The target is a phosphoesterase from Bacillota bacterium, a member of a broad group of enzymes that cleave phosphoester bonds. The binder is a small protein of 64 residues. Structures and binding effects alike are computed here; nothing has been measured.

Target sequence: MKVGLISDTHIPYRARHLPKEIFTLFSQVDLILHAGDLLELSVIGDLSVLAPVEAVAGNVDSFEVRAKLPRRRLLQLEDAAVGLIHGDGSGYDTPGRALRAFPDADCVVFGHSHRPMIEIRGGKLLVNPGSACDPRTMPEPTVGFLYIEADGMRAEIVGLHSGQVTQGPWHKYGG
Starting design: MIRREDHKNIKLALTDDPDVIIILHLKRGFVAIIKDGKVIKKFEKEDAENFTDDDLERLYEEVR

Folding the sequences together gives this model.
Amino acid sequence: MKVGLISDTHIPYRARHLPKEIFTLFSQVDLILHAGDLLELSVIGDLSVLAPVEAVAGNVDSFEVRAKLPRRRLLQLEDAAVGLIHGDGSGYDTPGRALRAFPDADCVVFGHSHRPMIEIRGGKLLVNPGSACDPRTMPEPTVGFLYIEADGMRAEIVGLHSGQVTQGPWHKYGG
Amino acid sequence: MIRREDHKNIKLALTDDPDVIIILHLKRGFVAIIKDGKVIKKFEKEDAENFTDDDLERLYEEVR
């Protein structure tokens, strides 16, 4: 199973539309996860022409968006439990907050920091795809992929300008 | 010129304009035109099933 990971699109304030590269990069995924800060629900509509979309609300999403999207999701994707959350809260420990929100997940996908990350922590795979539109201090905007197989999973981060792929470690189930 | 790429649930029709992509969704039965990262047009299943390369060229000309 191939999953597209996208977060912190901040449309229309940081970009008018999705980066065009999304429509080729995500053309072969089975599912798209959006980790919040959309800011328009039309972002989901635009992504949905490629694959089904599961999304959560982030901290700067409007009341209208928060009324329609949950703050967190726990998904069963083949043999993997995958948590999806924006990760907002007090302080700078975004990955720790995401991890604590899903004690039973094999993988947690989160956003908020706009910093791409792939890490195994506490027997779980943590993935932040970064921001597709607003990289802030990062070199370029990014998206991610999650590859789910019978006995494990792996994540990747892709730079939208360079096309550079950062591949994460293989994560075996069995925690 | 139209180049087609077959994927699991969709076909991409790539144009000479890199900002214009046409999606044929085989399972859901629609055609979508993306320009500059935004879906600007979408047709339901019956129209999508009958689209030829000439039909795709006409759609591309409409949004140039």
């Amino acid at each position: 199973m191939k999953v597209g990971l996208i977060s912190d699109t901040h449309i229309p304030y940081r970009a008018r539309h999705l980066p065009k590269e999304i429509f080729t990069l995500f053309s072969q995924v089975d599912l798209i996860l959006h980790a919040g800060d959309l800011l328009e629900l039309s972002v989901i509509g635009d992504l949905s022409v490629l694959a089904p979309v599961e999304a959560v609300a982030g901290n700067v999403d409007s009341f209208e968006v928060r009324a329609k999207l949950p703050r967190r999701r726990l998904l069963q994707l083949e043999d993997a439990a995958v948590g999806l959350i924006h990760g907002d809260g007090s302080g700078y420990d975004t990955p720790g907050r995401a991890l604590r929100a899903f004690p039973d997940a094999d993988c947690v996908v989160f956003g908020h920091s706009h910093r791409p990350m792939i890490e195994i922590r506490g027997g779980k795979l943590l993935v932040n795809p970064g921001s597709a539109c607003d990289p802030r201090t990062m070199p370029e905007p990014t998206v991610g992929f999650l590859y789910i197989e019978a006995d494990g999973m792996r994540a990747e981060i892709v730079g939208l300008h360079s096309g550079q792929v950062t591949q994460g470690p293989w994560h075996k189930y069995g925690g | 010129m139209i180049r087609r790429e077959d994927h699991k649930n969709i076909k991409l029709a790539l144009t000479d304009d890199p900002d214009v992509i046409i999606i044929l969704h085989l399972k859901r039965g629609f055609v979508a035109i993306i320009k500059d990262g935004k879906v600007i047009k979408k047709f339901e299943k019956e129209d999508a099933e009958n689209f030829t390369d000439d039909d795709l060229e006409r759609l591309y000309e409409e949004v140039r």

How does the starting design sit? It lays a sheet of strands, with their connecting loops, across two helices of the target and the loops beside them. At one edge, binder H7 and I10 rest against target S27, and K8 pairs its charge with D30. Binder L12 covers T24 and S27, while I34 meets F23. Further over, binder I23 lies on L50, and F30 and A32 lie on V49. At the far edge, binder K38 forms a salt bridge with D46, hydrogen-bonds to S42 and lies along H17, with V39 beside it on D46 and V49. Binder D19 pairs with K20. This design is the first template.

### K11R

What happens when one positive side chain replaces another away from the target? Binder K11, on strand 2, has no steady contact with the target, and the mutation K11R keeps its charge.

Result: the mutation is expected to help, and the template now carries R11. The new arginine still touches nothing steadily. Elsewhere, binder R28 gains a hydrogen bond to the backbone of target S48, but the contacts don't show how position 11 would bring that about.

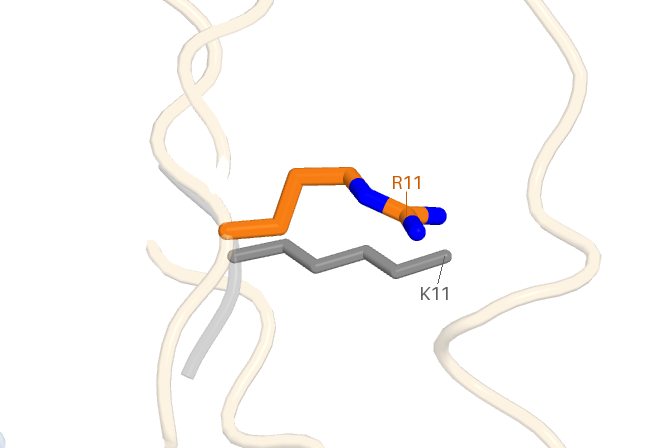
K11R in close-up, with the old side chain gray, the new one orange and blue kept for target residues, none of which is close enough to be drawn. In every panel, a dashed line is a polar contact in that particular model; the text counts only contacts that most of the models share.

### L12F

Can a larger, aromatic side chain do more in the middle of the sheet? Binder L12, on strand 2, lies against target T24 and S27. The mutation is L12F.

Result: it is predicted to be harmful, so L12 stays. F12 keeps both neighbors and adds F23, yet binder I23 loses its contact with target L50. Perhaps the bulkier ring unsettles the packing nearby.

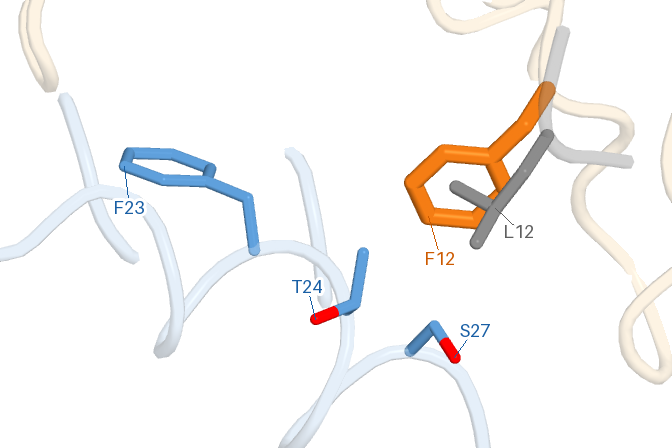
L12F beside target residues F23, T24 and S27.

### I23L with K38Y

What if two contact residues change together? Binder I23, on strand 3, rests on target L50. Binder K38, on strand 5, lies along H17 and D46 and forms a salt bridge with D46. The design carries I23L and K38Y.

Result: the pair is expected to hurt binding badly, and the template is unchanged. Neither new side chain can be placed with confidence. Tyrosine lacks lysine's positive charge, which may matter opposite D46, but the two mutations can't be judged separately here.

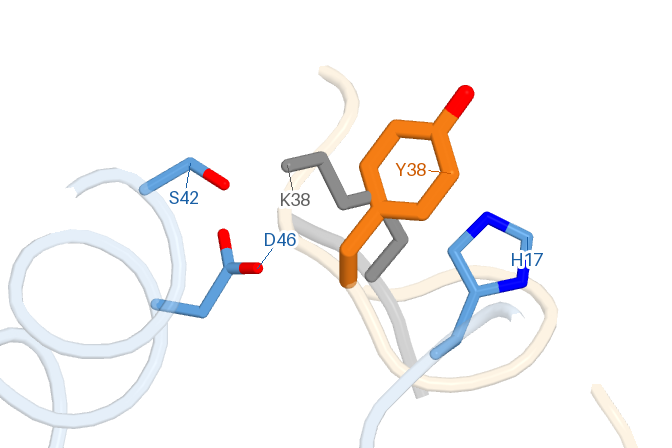
K38Y near target residues H17, S42 and D46.

### K8P

Does the charged loop residue at the edge earn its place? Binder K8 forms a salt bridge with target D30, and the mutation K8P puts an uncharged proline there.

Result: this is expected to reduce affinity, and K8 is kept. P8 has no steady contact with the target. The likely reason is the lost charge pairing with D30.

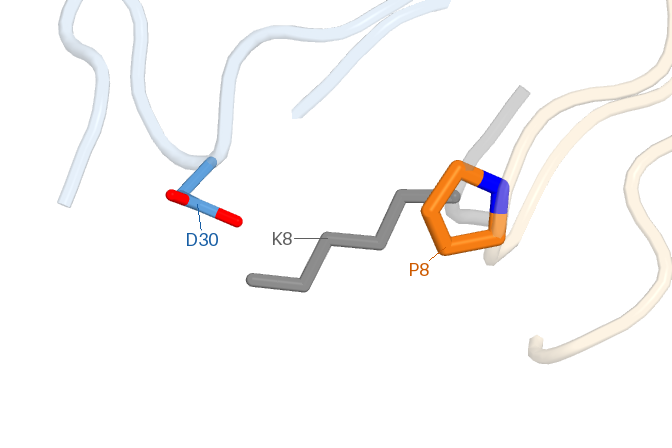
K8P near target residue D30.

### I21T

How much does a residue matter if it only grazes the target? Binder I21, on strand 3, skims K20, F23 and T24. The mutation I21T makes it smaller and more polar.

Result: it is predicted to be damaging, and I21 remains. The position of T21 is uncertain in the model. Losing greasy surface near target F23 is a plausible cause.

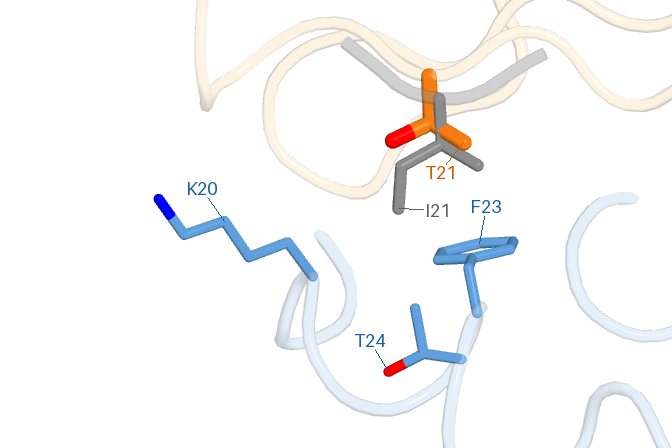
I21T beside target residues K20, F23 and T24.

### H25V

Would a purely greasy side chain suit the spot near target V49 and L50? Binder H25, on strand 3, only brushes both. The mutation is H25V.

Result: the change is expected to hurt, and the template keeps H25. Valine might seem a natural partner for V49 and L50, but the model finds no reliable placement for it. Its side chain can't hydrogen-bond, which may count against it here.

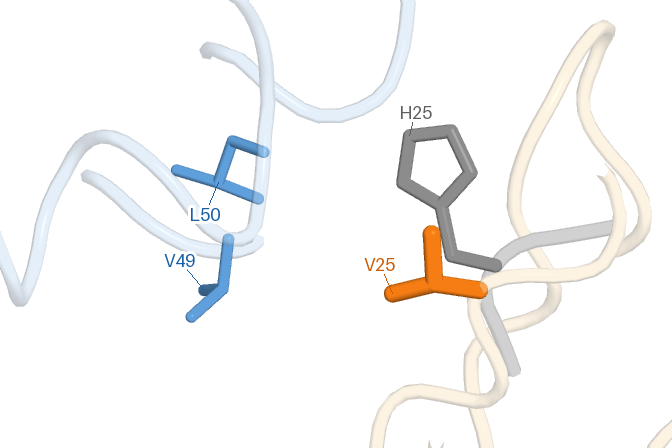
H25V beside target residues V49 and L50.

### K38L

What does K38 contribute: its length, or its charge? On the binder's strand 5, it touches target H17 and D46 and forms a salt bridge with D46. This time K38L is tried alone.

Result: the mutation is predicted to be harmful, so K38 stays. L38 still lies against H17 but loses D46 altogether. That points to the positive charge as the part worth keeping.

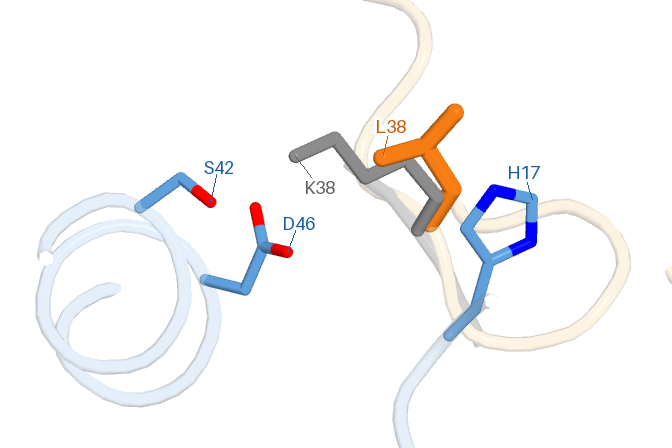
K38L near target residues H17, S42 and D46.

### G37Q

Is there room for a side chain where the binder has none? Binder G37, in the loop before strand 5, passes close to target H17, L18, K20, F23 and D46 with only light contact. The mutation is G37Q.

Result: it is expected to reduce affinity, and the glycine is retained. Q37 has no dependable position in the model. The added bulk probably fits poorly in so close a spot.

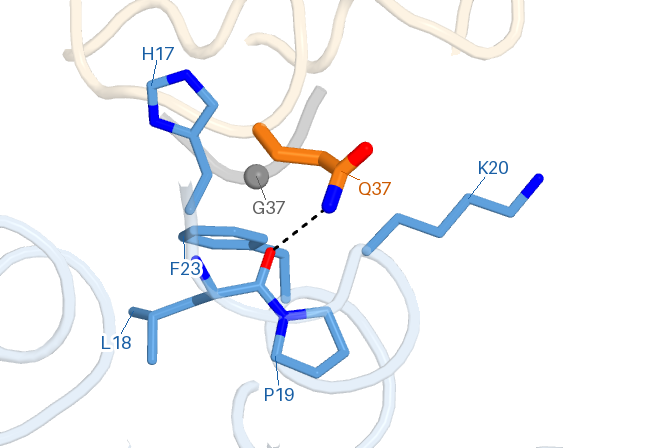
G37Q beside target residues H17, L18, P19, K20 and F23.

### D36E

If a residue bonds through its backbone, does its side chain matter? Binder D36, in the same loop, makes a backbone hydrogen bond to target H17. The mutation D36E lengthens the side chain and keeps its negative charge.

Result: it is predicted to be tolerated, with about the same binding, and the template keeps D36. E36 makes the same backbone bond to H17, which fits the near-absence of any effect.

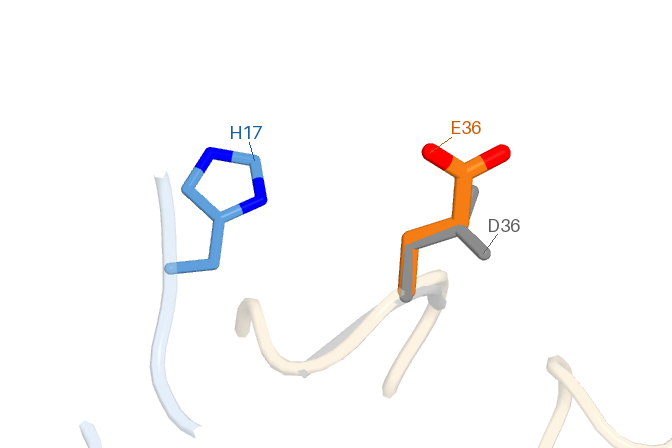
D36E near target residue H17.

### H25N with I34V

Position 25 returns, now with a polar replacement: what does that change? Binder H25 grazes target V49 and L50, while I34, on strand 4, lies against F23. The design carries H25N and I34V together.

Result: the pair is expected to enhance affinity, and both mutations join the template. The side chain of N25 hydrogen-bonds to the backbone of target V49, and V34 keeps its contact with F23. The new polar contact is a likely contributor, though the pair doesn't show how much each mutation adds.

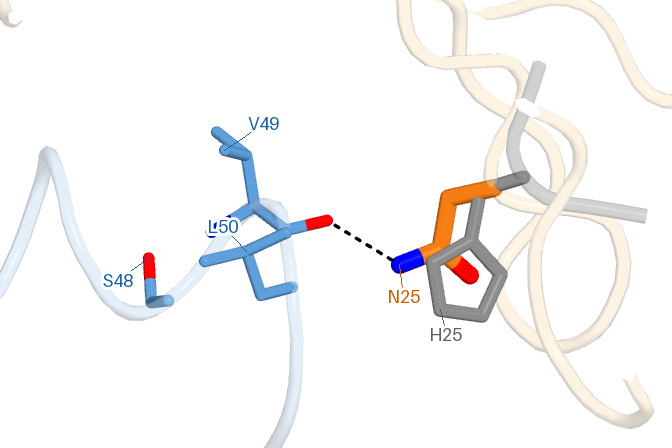
H25N near target residues S48, V49 and L50.

### I21H

Could position 21 do better with a side chain that reaches further? Binder I21 skims target K20, F23 and T24, and the mutation I21H offers a polar ring.

Result: it is predicted to be strongly damaging, and I21 stays. H21 does gain contacts, lying on K20 and F23 and hydrogen-bonding to T24, and binder K8 now rests on D30. But binder L12 loses both T24 and S27. The larger polar ring may gain its own contacts at its neighbor's expense.

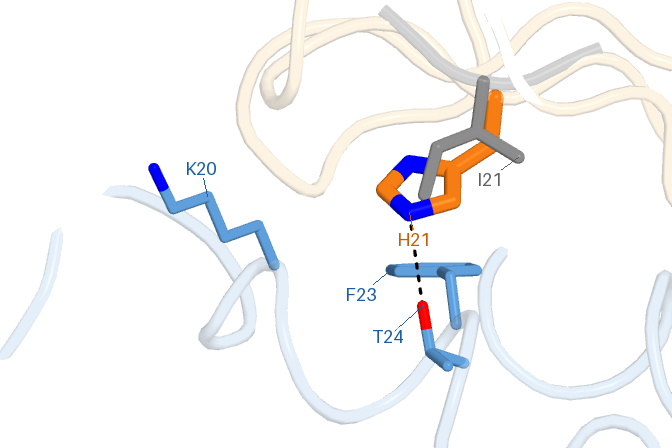
I21H beside target residues K20, F23 and T24.

### G37N

Would a shorter polar side chain than glutamine fit at position 37? Binder G37 still runs close to target H17, L18, K20, F23 and D46. The mutation is G37N.

Result: the mutation is expected to hurt a great deal, and G37 is kept. N37 hydrogen-bonds to the backbone of target L18 and lies on K20, and binder K8 settles against D30. In exchange, binder L12 loses T24, D19 loses its salt bridge with K20, and I23 loses L50. Even a modest side chain seems too large here.

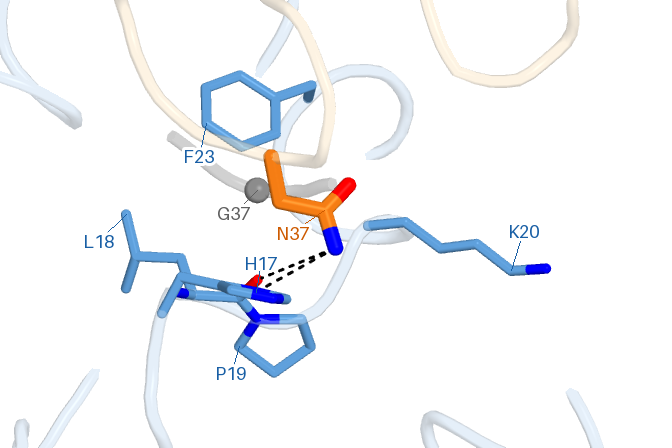
G37N beside target residues H17, L18, P19, K20 and F23.

### H7F with L12M

What if the edge and the middle of the sheet both change? Binder H7 hydrogen-bonds to target S27 and lies against S27 and Q28, while L12 covers T24 and S27. The design carries H7F and L12M.

Result: the pair is predicted to be severely harmful, and neither mutation is carried forward. F7 still rests on S27 and Q28 but without the hydrogen bond, M12 only skims F23 and S27, and binder I23 loses L50. Phenylalanine's nonpolar ring can't replace that bond, but the blame can't be divided between the two.

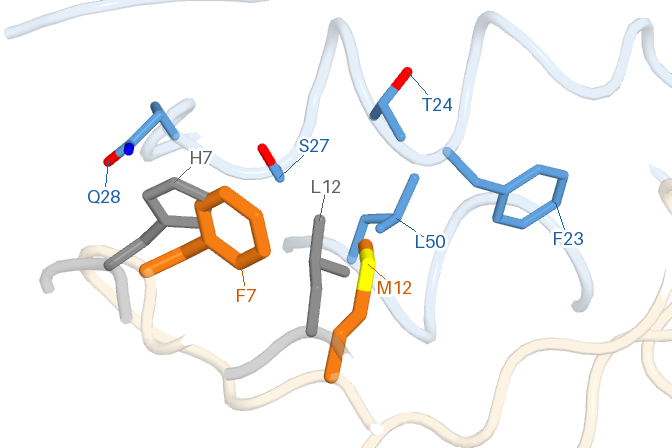
H7F and L12M near target residues F23, T24, S27, Q28 and L50.

### H7K with V34W

Can the edge take a positive charge while the contact with F23 takes a large ring? Binder H7 bonds to target S27 and touches Q28; V34 lies on F23. The mutations are H7K and V34W.

Result: together they are expected to reduce affinity sharply, and the template keeps H7 and V34. Neither new side chain has a trustworthy position. Tryptophan is far larger than valine and may be hard to fit, but the pair doesn't separate its effect from that of K7.

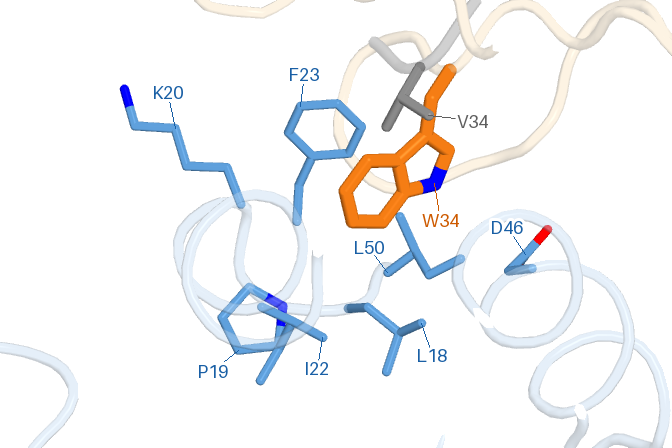
V34W near target residues L18, P19, K20, I22, F23, D46 and L50.

### L14I with P18G

Can small changes at the margin matter? Binder L14, at the end of strand 2, grazes target T24, and P18, in the loop that follows, grazes K20. The design carries L14I and P18G.

Result: the pair is predicted to be advantageous, and both mutations enter the template. I14 and G18 touch the target as lightly as before. Nearby, binder D17 gains a backbone hydrogen bond to K20, and I10 shifts its contact from S27 to L50. These gains may help, but they can't be assigned to either mutation.

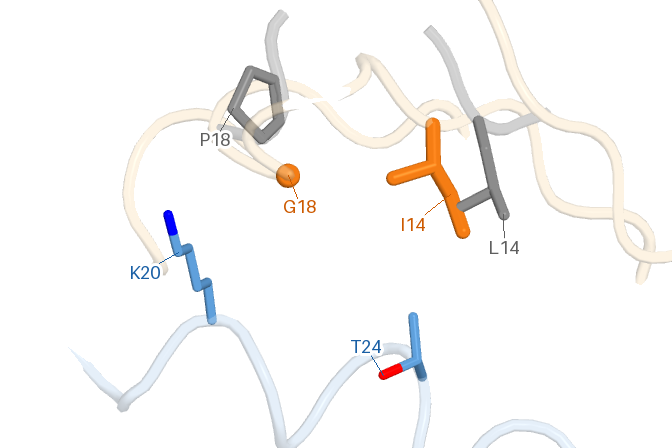
L14I and P18G near target residues K20 and T24.

### I2L

What can a swap between two greasy residues do far from the interface? Binder I2, in the loop at the start of the chain, has no steady contact with the target. The mutation is I2L.

Result: it is expected to help, and L2 joins the template. L2 doesn't touch the target steadily either, so the contacts leave the gain unexplained.

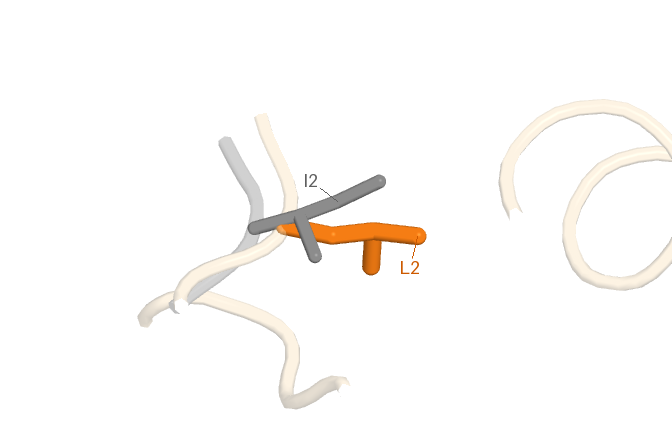
I2L in close-up, with no target residue close enough to be drawn.

### What this target wants

The last template is the best design overall, and its predicted binding is far better than the starting design's. It carries I2L, K11R, L14I, P18G, H25N and I34V.

Final design: MLRREDHKNIRLAITDDGDVIIILNLKRGFVAIVKDGKVIKKFEKEDAENFTDDDLERLYEEVR

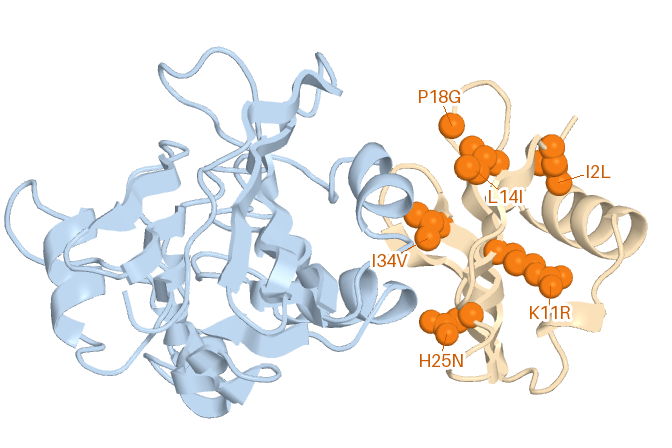
The whole final complex, with the target pale blue, the binder pale orange and the side chains that differ from the start shown as orange spheres.

What do the predictions favor? Above all, a positive side chain at binder position 38, facing target D46: leucine there is predicted to be harmful alone, and tyrosine fares badly within a pair. Position 8 also favors a positive charge, near D30, over proline.

Along the middle, they favor medium-sized greasy residues: leucine at 12, isoleucine at 21, and valine at 34 against F23. Phenylalanine at 12 and polar residues at 21 are expected to hurt, even when they add contacts. The evidence against methionine at 12 and tryptophan at 34 comes only from pairs. F30 and A32, which lie on V49, are never varied.

At position 25, asparagine looks promising for its bond to the backbone of V49, though it is tested only alongside I34V; valine is disfavored. Position 37 should stay glycine, since both larger polar residues are predicted to be harmful. Position 36 accepts either acid. Histidine at 7 is the safer choice, though its replacements are tried only in pairs.

The wider lesson is to judge a mutation by what its neighbors lose as well as by what it gains.